Engineer: The target is a PPC domain-containing protein from Bacillota: MKVKEFKQGRTFMGRLPKGEDLLTSIEAIAKEKEIKVARVELIGVVENAVVGFFQHDKKQYKPIKIDEHMEIVNAVGNISQKDGEIKAHIHITLGDQDGNTYSGHLMEGSNIFAGEIVMQELVGPELHRKYDESTGISLWDIN

The starting design is a 63-residue minibinder: VYRLSEEDQEYVLRLLLRRARRGGSFRSVVDMLIEYGFADPDNEDELIAQLEQIMRDNGIEFR

Predicted starting complex, target first:
């Protein structure tokens, strides 16, 4: 098992900008506040969404485009780094007007209608993602 | 012959516009599109050619 110890740092709560991309807005907060490692939670509404399902046999995501307004029932994830840049890794659960749910790996292309975010900075070693051949996913490089 | 669907071309256009405005790299768009299943790795050259055509048609430049 590979784990690292962190202490709690700063906590940010905020409102996400309508009309902007959800994934990159999360990353923009981290970049602006110079947060390198964080826990992320948010709720809200998207105008549309794009989520991915990781296909094990292809080592690629399958994109799922949802072209309708959706409740963000929750979105949870983390901030870390890949190739020296801030990277948000978010899984999202969405609800439609009939109460059906859709979920997956949040991709760029999901436009914000309204969002309320909590970002909890974690103080400790940086977490850097590196391509892992056995899974086909960029995972934290932890010794 | 590999070709982006019309729906995927719209997604890709929006992605290119957004990443060019934010100061992203063209390479990062290619890598993202392959990771997210818009093209197989074997079709990278064909993907790049289509991205470049979309950029020319829409006046998009990275740096």
């Amino acid at each position: 098992m590979k784990v690292k110890e962190f202490k709690q740092g700063r906590t940010f709560m905020g409102r996400l900008p309508k009309g902007e991309d959800l994934l990159t807005s999360i990353e923009a907060i981290a970049k602006e506040k110079e947060i390198k490692v964080a826990r992320v939670e948010l709720i809200g509404v998207v105008e549309n969404a794009v989520v991915g399902f990781f296909q094990h046999d292809k080592k690629q995501y399958k994109p799922i485009k949802i072209d309708e307004h959706m409740e963000i029932v929750n979105a949870v994830g983390n901030i870390s780094q890949k190739d020296g840049e801030i990277k948000a890794h978010i899984h999202i659960t969405l609800g439609d007007q009939d109460g059906n749910t859709y979920s997956g790996h949040l991709m760029e292309g999901s436009n914000i209608f309204a969002g309320e975010i909590v970002m909890q900075e974690l103080v400790g070693p940086e977490l850097h993602r590196k391509y892992d051949e056995s899974t086909g996913i960029s995972l934290w490089d932890i010794n | 012959v590999y070709r982006l669907s019309e729906e995927d071309q719209e997604y890709v256009l929006r992605l290119l516009l957004r990443r060019a405005r934010r100061g992203g790299s063209f390479r990062s768009v290619v890598d993202m599109l392959i990771e997210y299943g818009f093209a197989d790795p074997d079709n990278e050259d064909e993907l790049i050619a289509q991205l470049e055509q979309i950029m020319r048609d829409n006046g998009i430049e990275f740096r």

Where do they meet?

Analyst: Binder helix 1 sets E7 and D8 against target K65, and gathers Y11, L15, R18 and R19 around target E108. The end of helix 2 and the following loop lie along target Q60, Y61 and P63, reaching H105 and M107. All structures here are predictions, and every binding outcome is inferred from them rather than measured.

Engineer: With the starting binder as the incumbent, what do I34→L, Y36→H and F38→Y do?

Analyst: Predicted affinity is much lower. Binder I34 had a backbone hydrogen bond to target Q60, while the two rings covered target Y61, P63, K65, H105 and M107. More polar rings may suit that patch poorly, but the mutant has no reliable pose to show it.

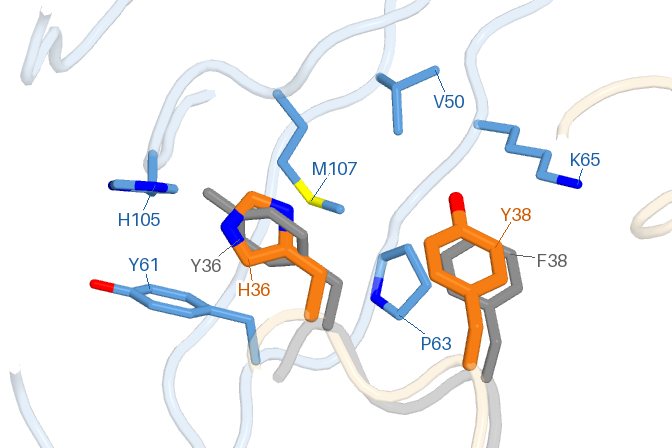
Y36→H and F38→Y near target Y61, P63, H105 and M107, with old side chains gray, new ones orange and target residues blue. Only one of the repeated predictions is pictured each time, with dashes for its possible hydrogen bonds; the discussion ignores those that don't recur across predictions.

Engineer: What about R18→Y in helix 1?

Analyst: It is computed to be unfavorable. The arginine touched target D21 and formed a salt bridge with E108. Tyrosine's placement is uncertain, but losing a positive charge beside two acids is a plausible cost.

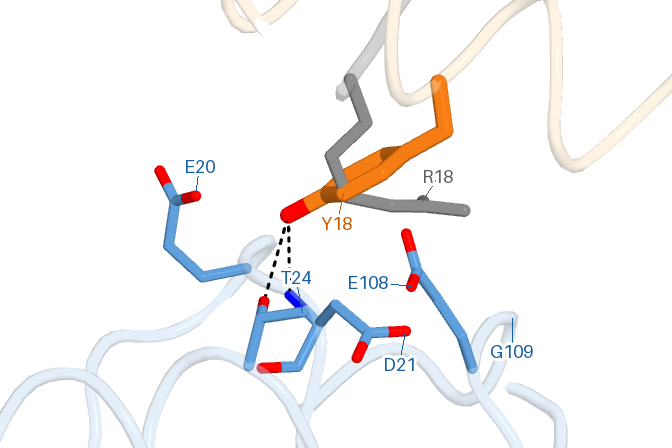
R18→Y beside target D21, T24 and E108.

Engineer: And I34→V, G37→A and P41→M?

Analyst: Predicted affinity is lower, with no dependable pose. Binder I34 and G37 made backbone hydrogen bonds to target Q60 and Y61, and the proline only grazed Q60. The changes may distort the turn out of helix 2, though none is isolated.

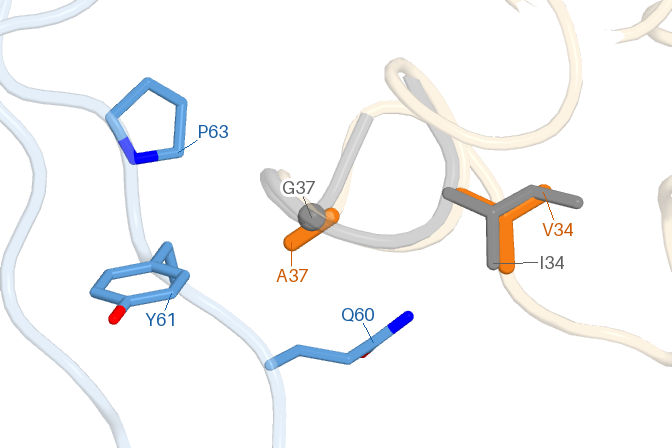
G37→A and I34→V near target Q60, Y61 and P63.

Engineer: How does D8→E fare?

Analyst: This change is computed to be unfavorable. Aspartate's salt bridge to target K65 disappears, and glutamate finds no lasting partner. Binder E7 and Y11 also stop resting against that lysine, and binder F38 leaves target M107. The charge is unchanged, so the extra length probably matters.

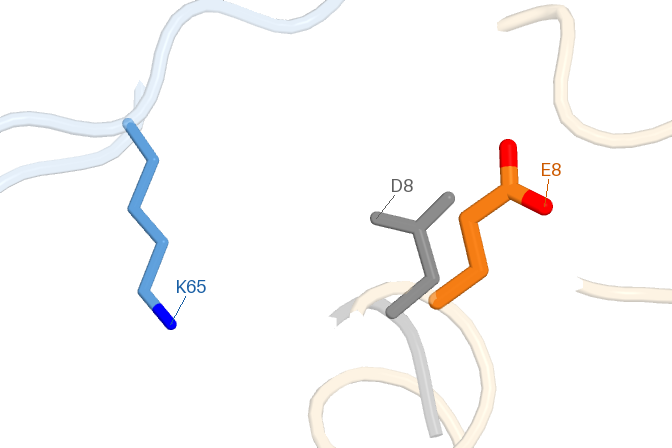
D8→E beside target K65.

Engineer: What happens with Y11→L and I34→K?

Analyst: Predicted affinity is far lower, and the docking is unresolved. Binder Y11 lay against target V50, K65 and E108 and hydrogen-bonded to the E108 backbone, which leucine's side chain cannot do. The new lysine could also disturb the backbone bond to target Q60.

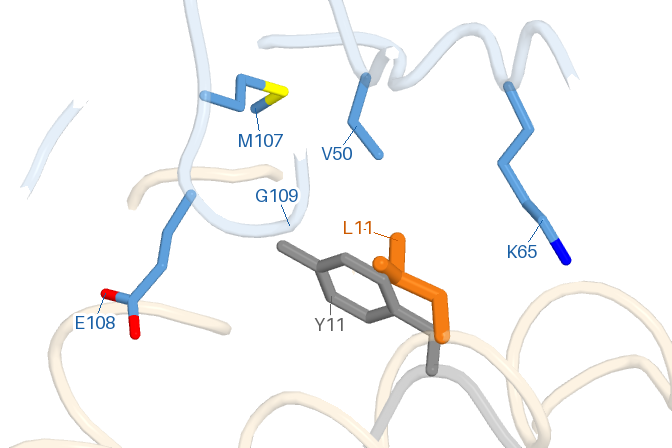
Y11→L among target V50, K65 and E108.

Engineer: And E35→W with F38→M?

Analyst: The pair is computed to be unfavorable. Binder E35 paired backbones with target Y61, and binder F38 contacted target P63, K65 and M107. Added bulk or the lost ring might spoil that fit, but no clear pose emerges.

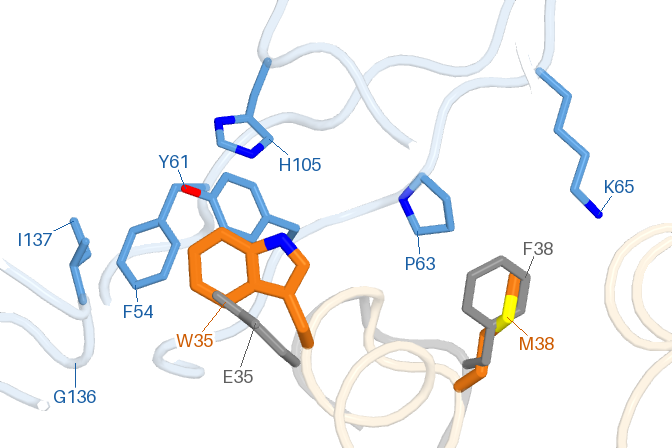
E35→W and F38→M, overlaid on the incumbent's pose, near target Y61, P63 and K65.

Engineer: What do R19→Q and A39→I give?

Analyst: Much lower predicted affinity, without a trustworthy pose. Neutral glutamine cannot keep arginine's salt bridge to target E108, and isoleucine may crowd the loop whose backbone bonded to target Q60. Either could be responsible.

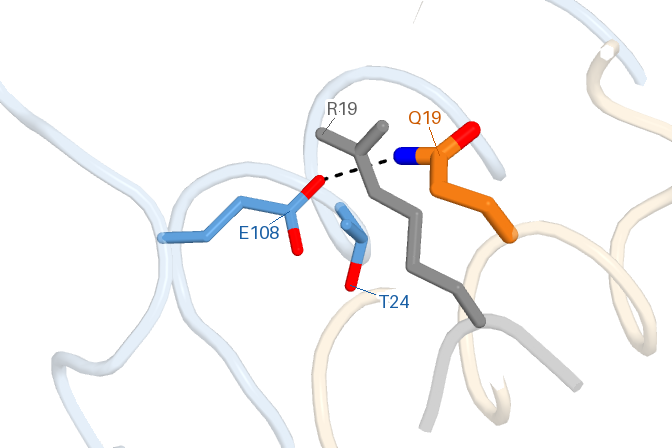
R19→Q near target T24 and E108.

Engineer: How about Y36→F?

Analyst: Predicted affinity is essentially unchanged, so the incumbent stays. Phenylalanine still sits against target Y61, H105 and M107 but loses the hydrogen bond to H105. The hydroxyl apparently adds little.

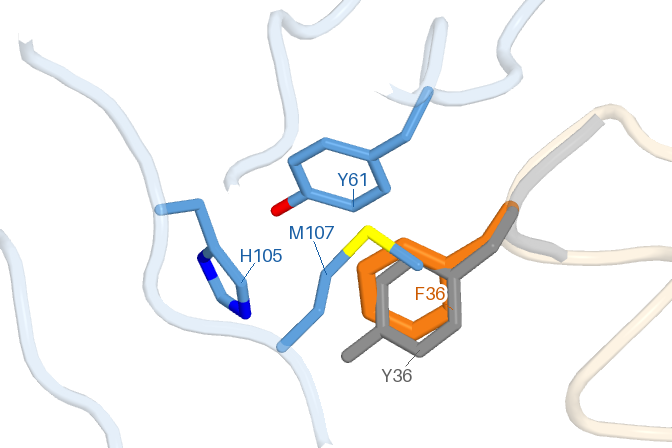
Y36→F against target Y61, H105 and M107.

Engineer: And M32→L, Y36→W and G37→P?

Analyst: Together they are computed to be strongly unfavorable, and the binder's position is uncertain. The methionine only skimmed target M107 and E108, while the tyrosine nestled by target H105. Proline lacks glycine's flexibility and amide hydrogen, so it may break the backbone pairing with target Y61, though its effect is not separated from the others.

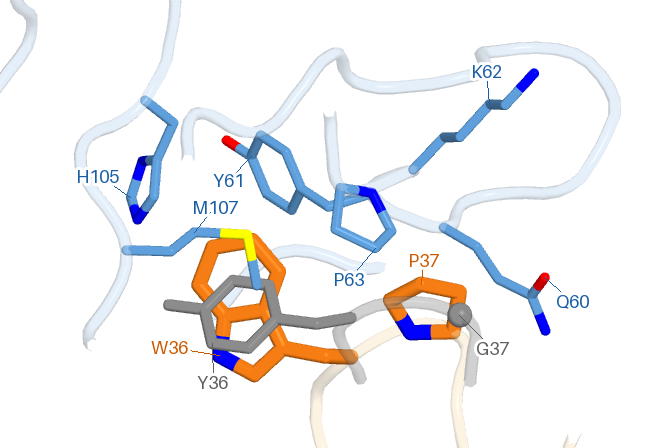
Y36→W and G37→P near target Q60, Y61, H105 and M107.

Engineer: What comes of L15→M with R19→F?

Analyst: Predicted affinity is sharply lower. Both original residues met target E108, leucine by packing and arginine through a salt bridge. Lost charge is again a possible cause, with no settled pose to confirm it.

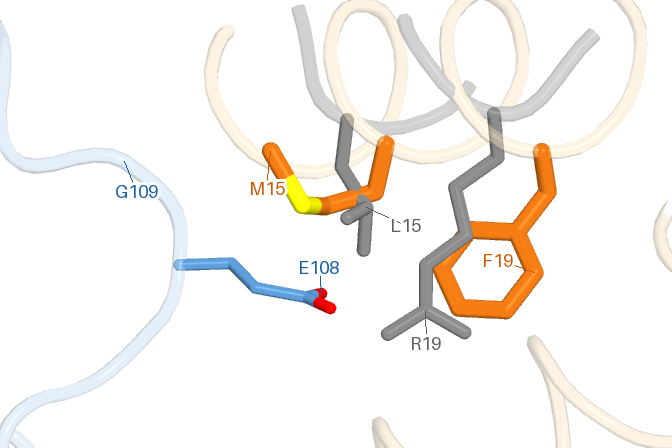
L15→M and R19→F beside target E108 and G109.

Engineer: What about E7→A, E35→R and A39→V?

Analyst: This mutant is computed to be very unfavorable and cannot be placed reliably. It removes an acid beside target K65, reverses a charge beside target Y61 and adds branching near target Q60. The old contacts do not reveal which matters most.

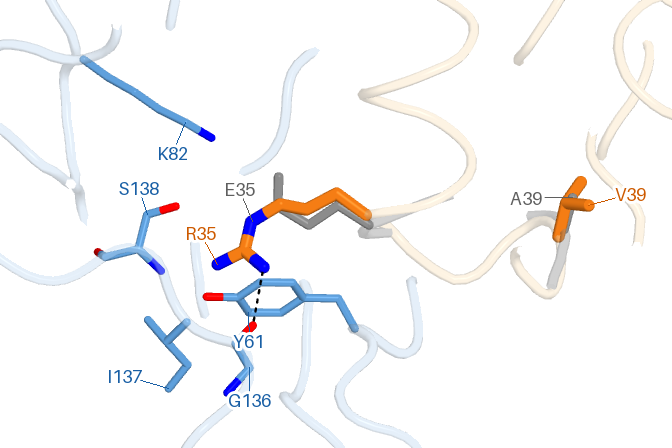
E35→R and A39→V near target Y61 and K82.

Engineer: And Y11→M, R18→H and P41→H?

Analyst: Predicted affinity is far lower, with no well-defined pose. Binder Y11 and R18 held target E108 by a hydrogen bond and a salt bridge, which the replacements are poorly equipped to reproduce. That probably outweighs the proline's faint touch on target Q60.

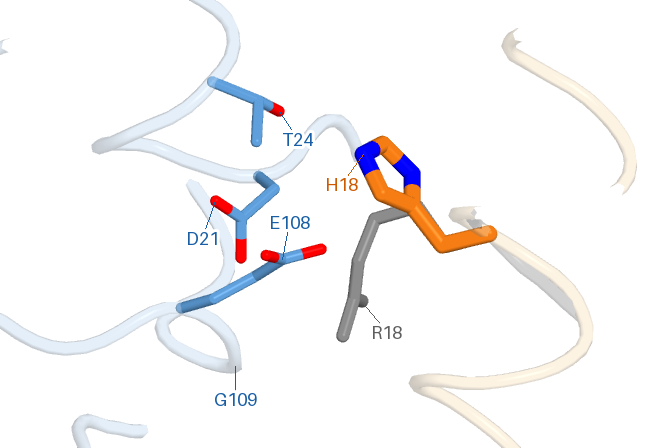
R18→H, overlaid on the incumbent's pose, near target D21, T24 and E108.

Engineer: How does R22→L in helix 1 fare?

Analyst: Predicted affinity is much higher, and this mutant becomes the incumbent. Arginine leaned on target T24, whereas leucine lies against target A28 and makes a backbone hydrogen bond to K31. Binder R18 now reaches target T24, and binder R19 and E7 gain salt bridges to target E27 and K65, respectively. In exchange, binder D8 loses its bridge and binder Y11 leaves target V50 and K65. A compact, nonpolar side chain seems to let helix 1 settle against the target's helix.

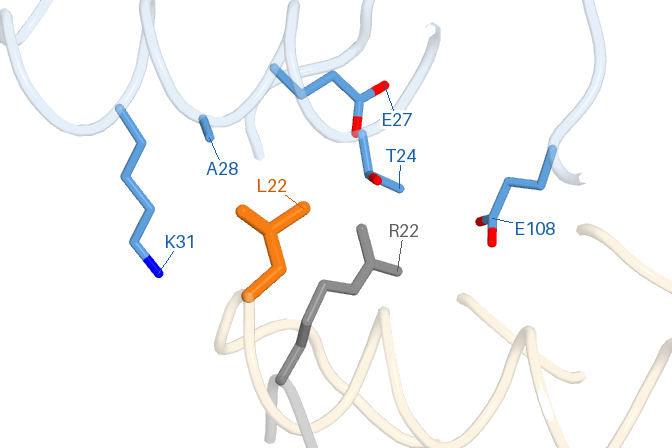
R22→L beside target T24, E27, A28 and K31.

Engineer: What do L15→V and Y36→W do from there?

Analyst: They are computed to be favorable, and both carry forward. Valine keeps leucine's contact with target E108. Tryptophan retains target M107 and trades Y61 and H105 for L23 and E108. Its larger ring may fill this patch better, although valine could contribute. Tryptophan alone therefore seems an unlikely explanation for the earlier mutant containing G37→P.

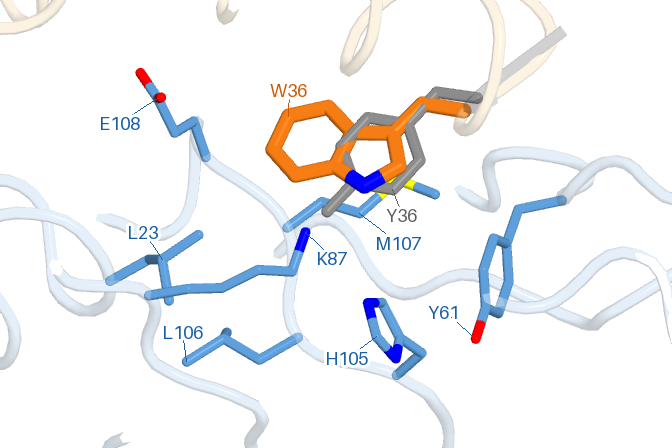
Y36→W among target L23, Y61, H105, M107 and E108.

Engineer: And E7→M, E35→L and W36→Y?

Analyst: Predicted affinity is lower than the incumbent's. The two glutamates had salt bridges to target K65 and K87, and both vanish, although leucine keeps the backbone pairing with target Y61. Tyrosine regains the bond to target H105 but gives up L23. Binder R18 also loses its bridge to target D21, and binder F38 leaves target P63. Lost charge pairs and the smaller ring may share the cost.

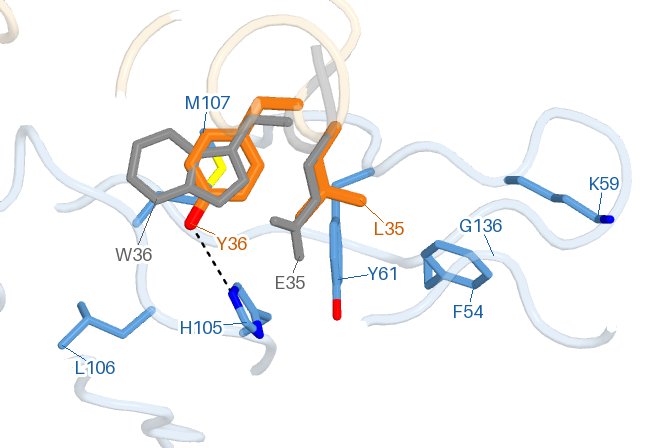
W36→Y and E35→L near target Y61, H105 and M107.

Engineer: What about E7→W, E35→V and W36→Y?

Analyst: That set is computed to be strongly unfavorable. The new tryptophan lies on target V50 and K65, and valine still pairs with target Y61, but both glutamate salt bridges go. Tyrosine misses target L23, and binder L22 loses target A28 and K31, suggesting that helix 1 shifts.

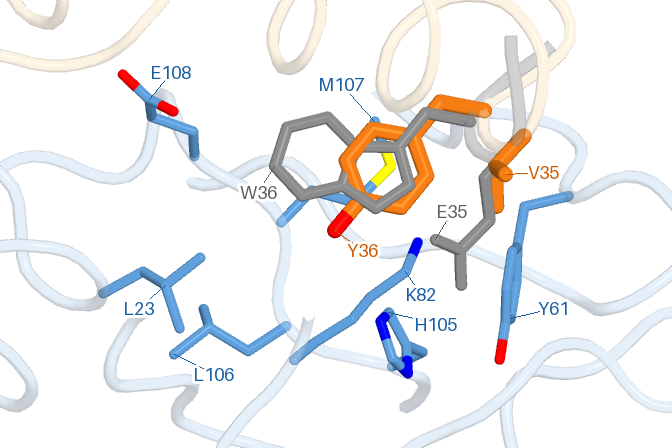
W36→Y and E35→V near target L23, Y61, K82 and M107.

Engineer: How do E7→D, S25→T and G37→A compare?

Analyst: Predicted affinity is much lower. The shorter aspartate exchanges the salt bridge to target K65 for a backbone hydrogen bond. Binder S25, in the loop after helix 1, hydrogen-bonded to target E85, while threonine holds no stable contact. Alanine, like the glycine it replaces, only brushes the target. The lost polar contacts may explain the result, though loop strain is also possible.

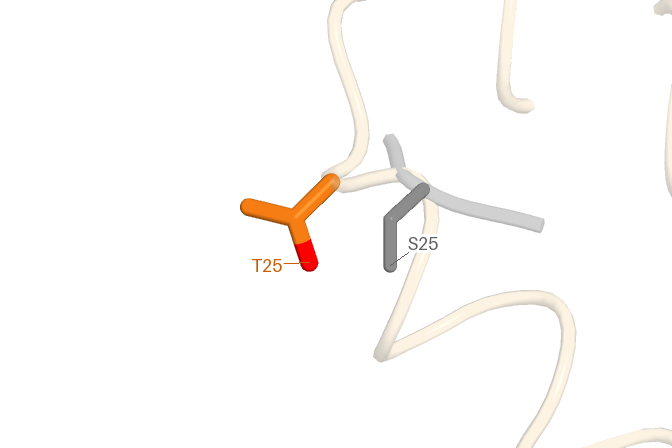
S25→T, with the old binder laid onto the new pose and no target residue near enough to draw.

Engineer: And G24→N, M32→L and E52→R?

Analyst: The combination is computed to be favorable and becomes the incumbent. Where the loop glycine hardly reached target E85, asparagine rests against it and forms a hydrogen bond. Binder position 32 stays marginal, and position 52 in helix 3 has no persistent contact before or after. The amide is the likeliest contributor, but it is not isolated.

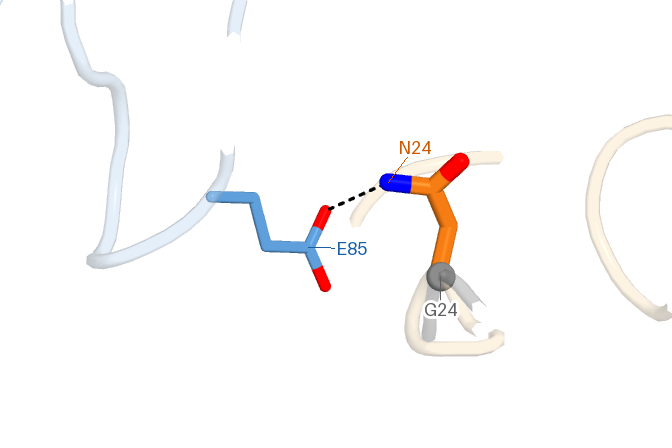
G24→N beside target E85.

Engineer: Which design is best overall?

Analyst: The one carrying L15→V, R22→L, G24→N, M32→L, Y36→W and E52→R. Its interface is confidently modelled, and its predicted affinity is far higher than the starting design's. Its sequence is: VYRLSEEDQEYVLRVLLRRARLGNSFRSVVDLLIEWGFADPDNEDELIAQLRQIMRDNGIEFR

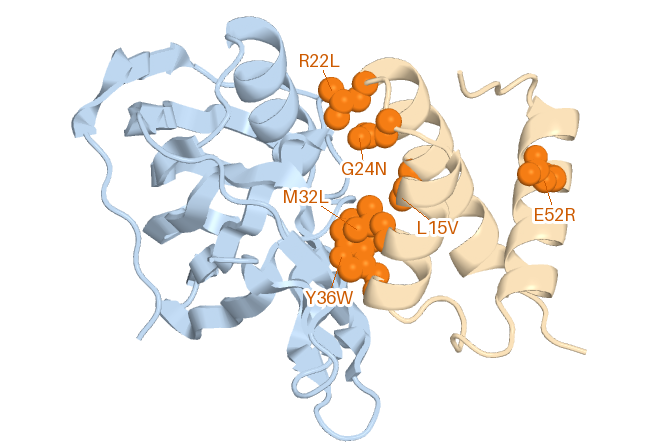
The whole final complex, with the target pale blue, the binder pale orange and side chains that differ from the start as orange spheres.

Engineer: What does this target want from a binder?

Analyst: Along helix 1, the predictions favor complementary charges: binder E7 for target K65, and binder R18 and R19 for target D21, E27 and E108. They also favor binder Y11 bonding to the target E108 backbone and, most clearly, leucine at 22 against target T24 and A28.

Binder position 36 suits a large, mostly nonpolar ring, with tryptophan reaching target L23 and M107. Small hydrogen-bond donors at 24 and 25 suit target E85. Glutamate at 35 can meet a target lysine, and phenylalanine at 38 covers target P63, while the nearby binder backbone bonds to target Q60 and Y61.

The predictions disfavor removing those charges, lengthening binder D8, or replacing binder Y11, S25, G37, F38 or A39. Most of those warnings come from combined changes, so they are less certain for any single position.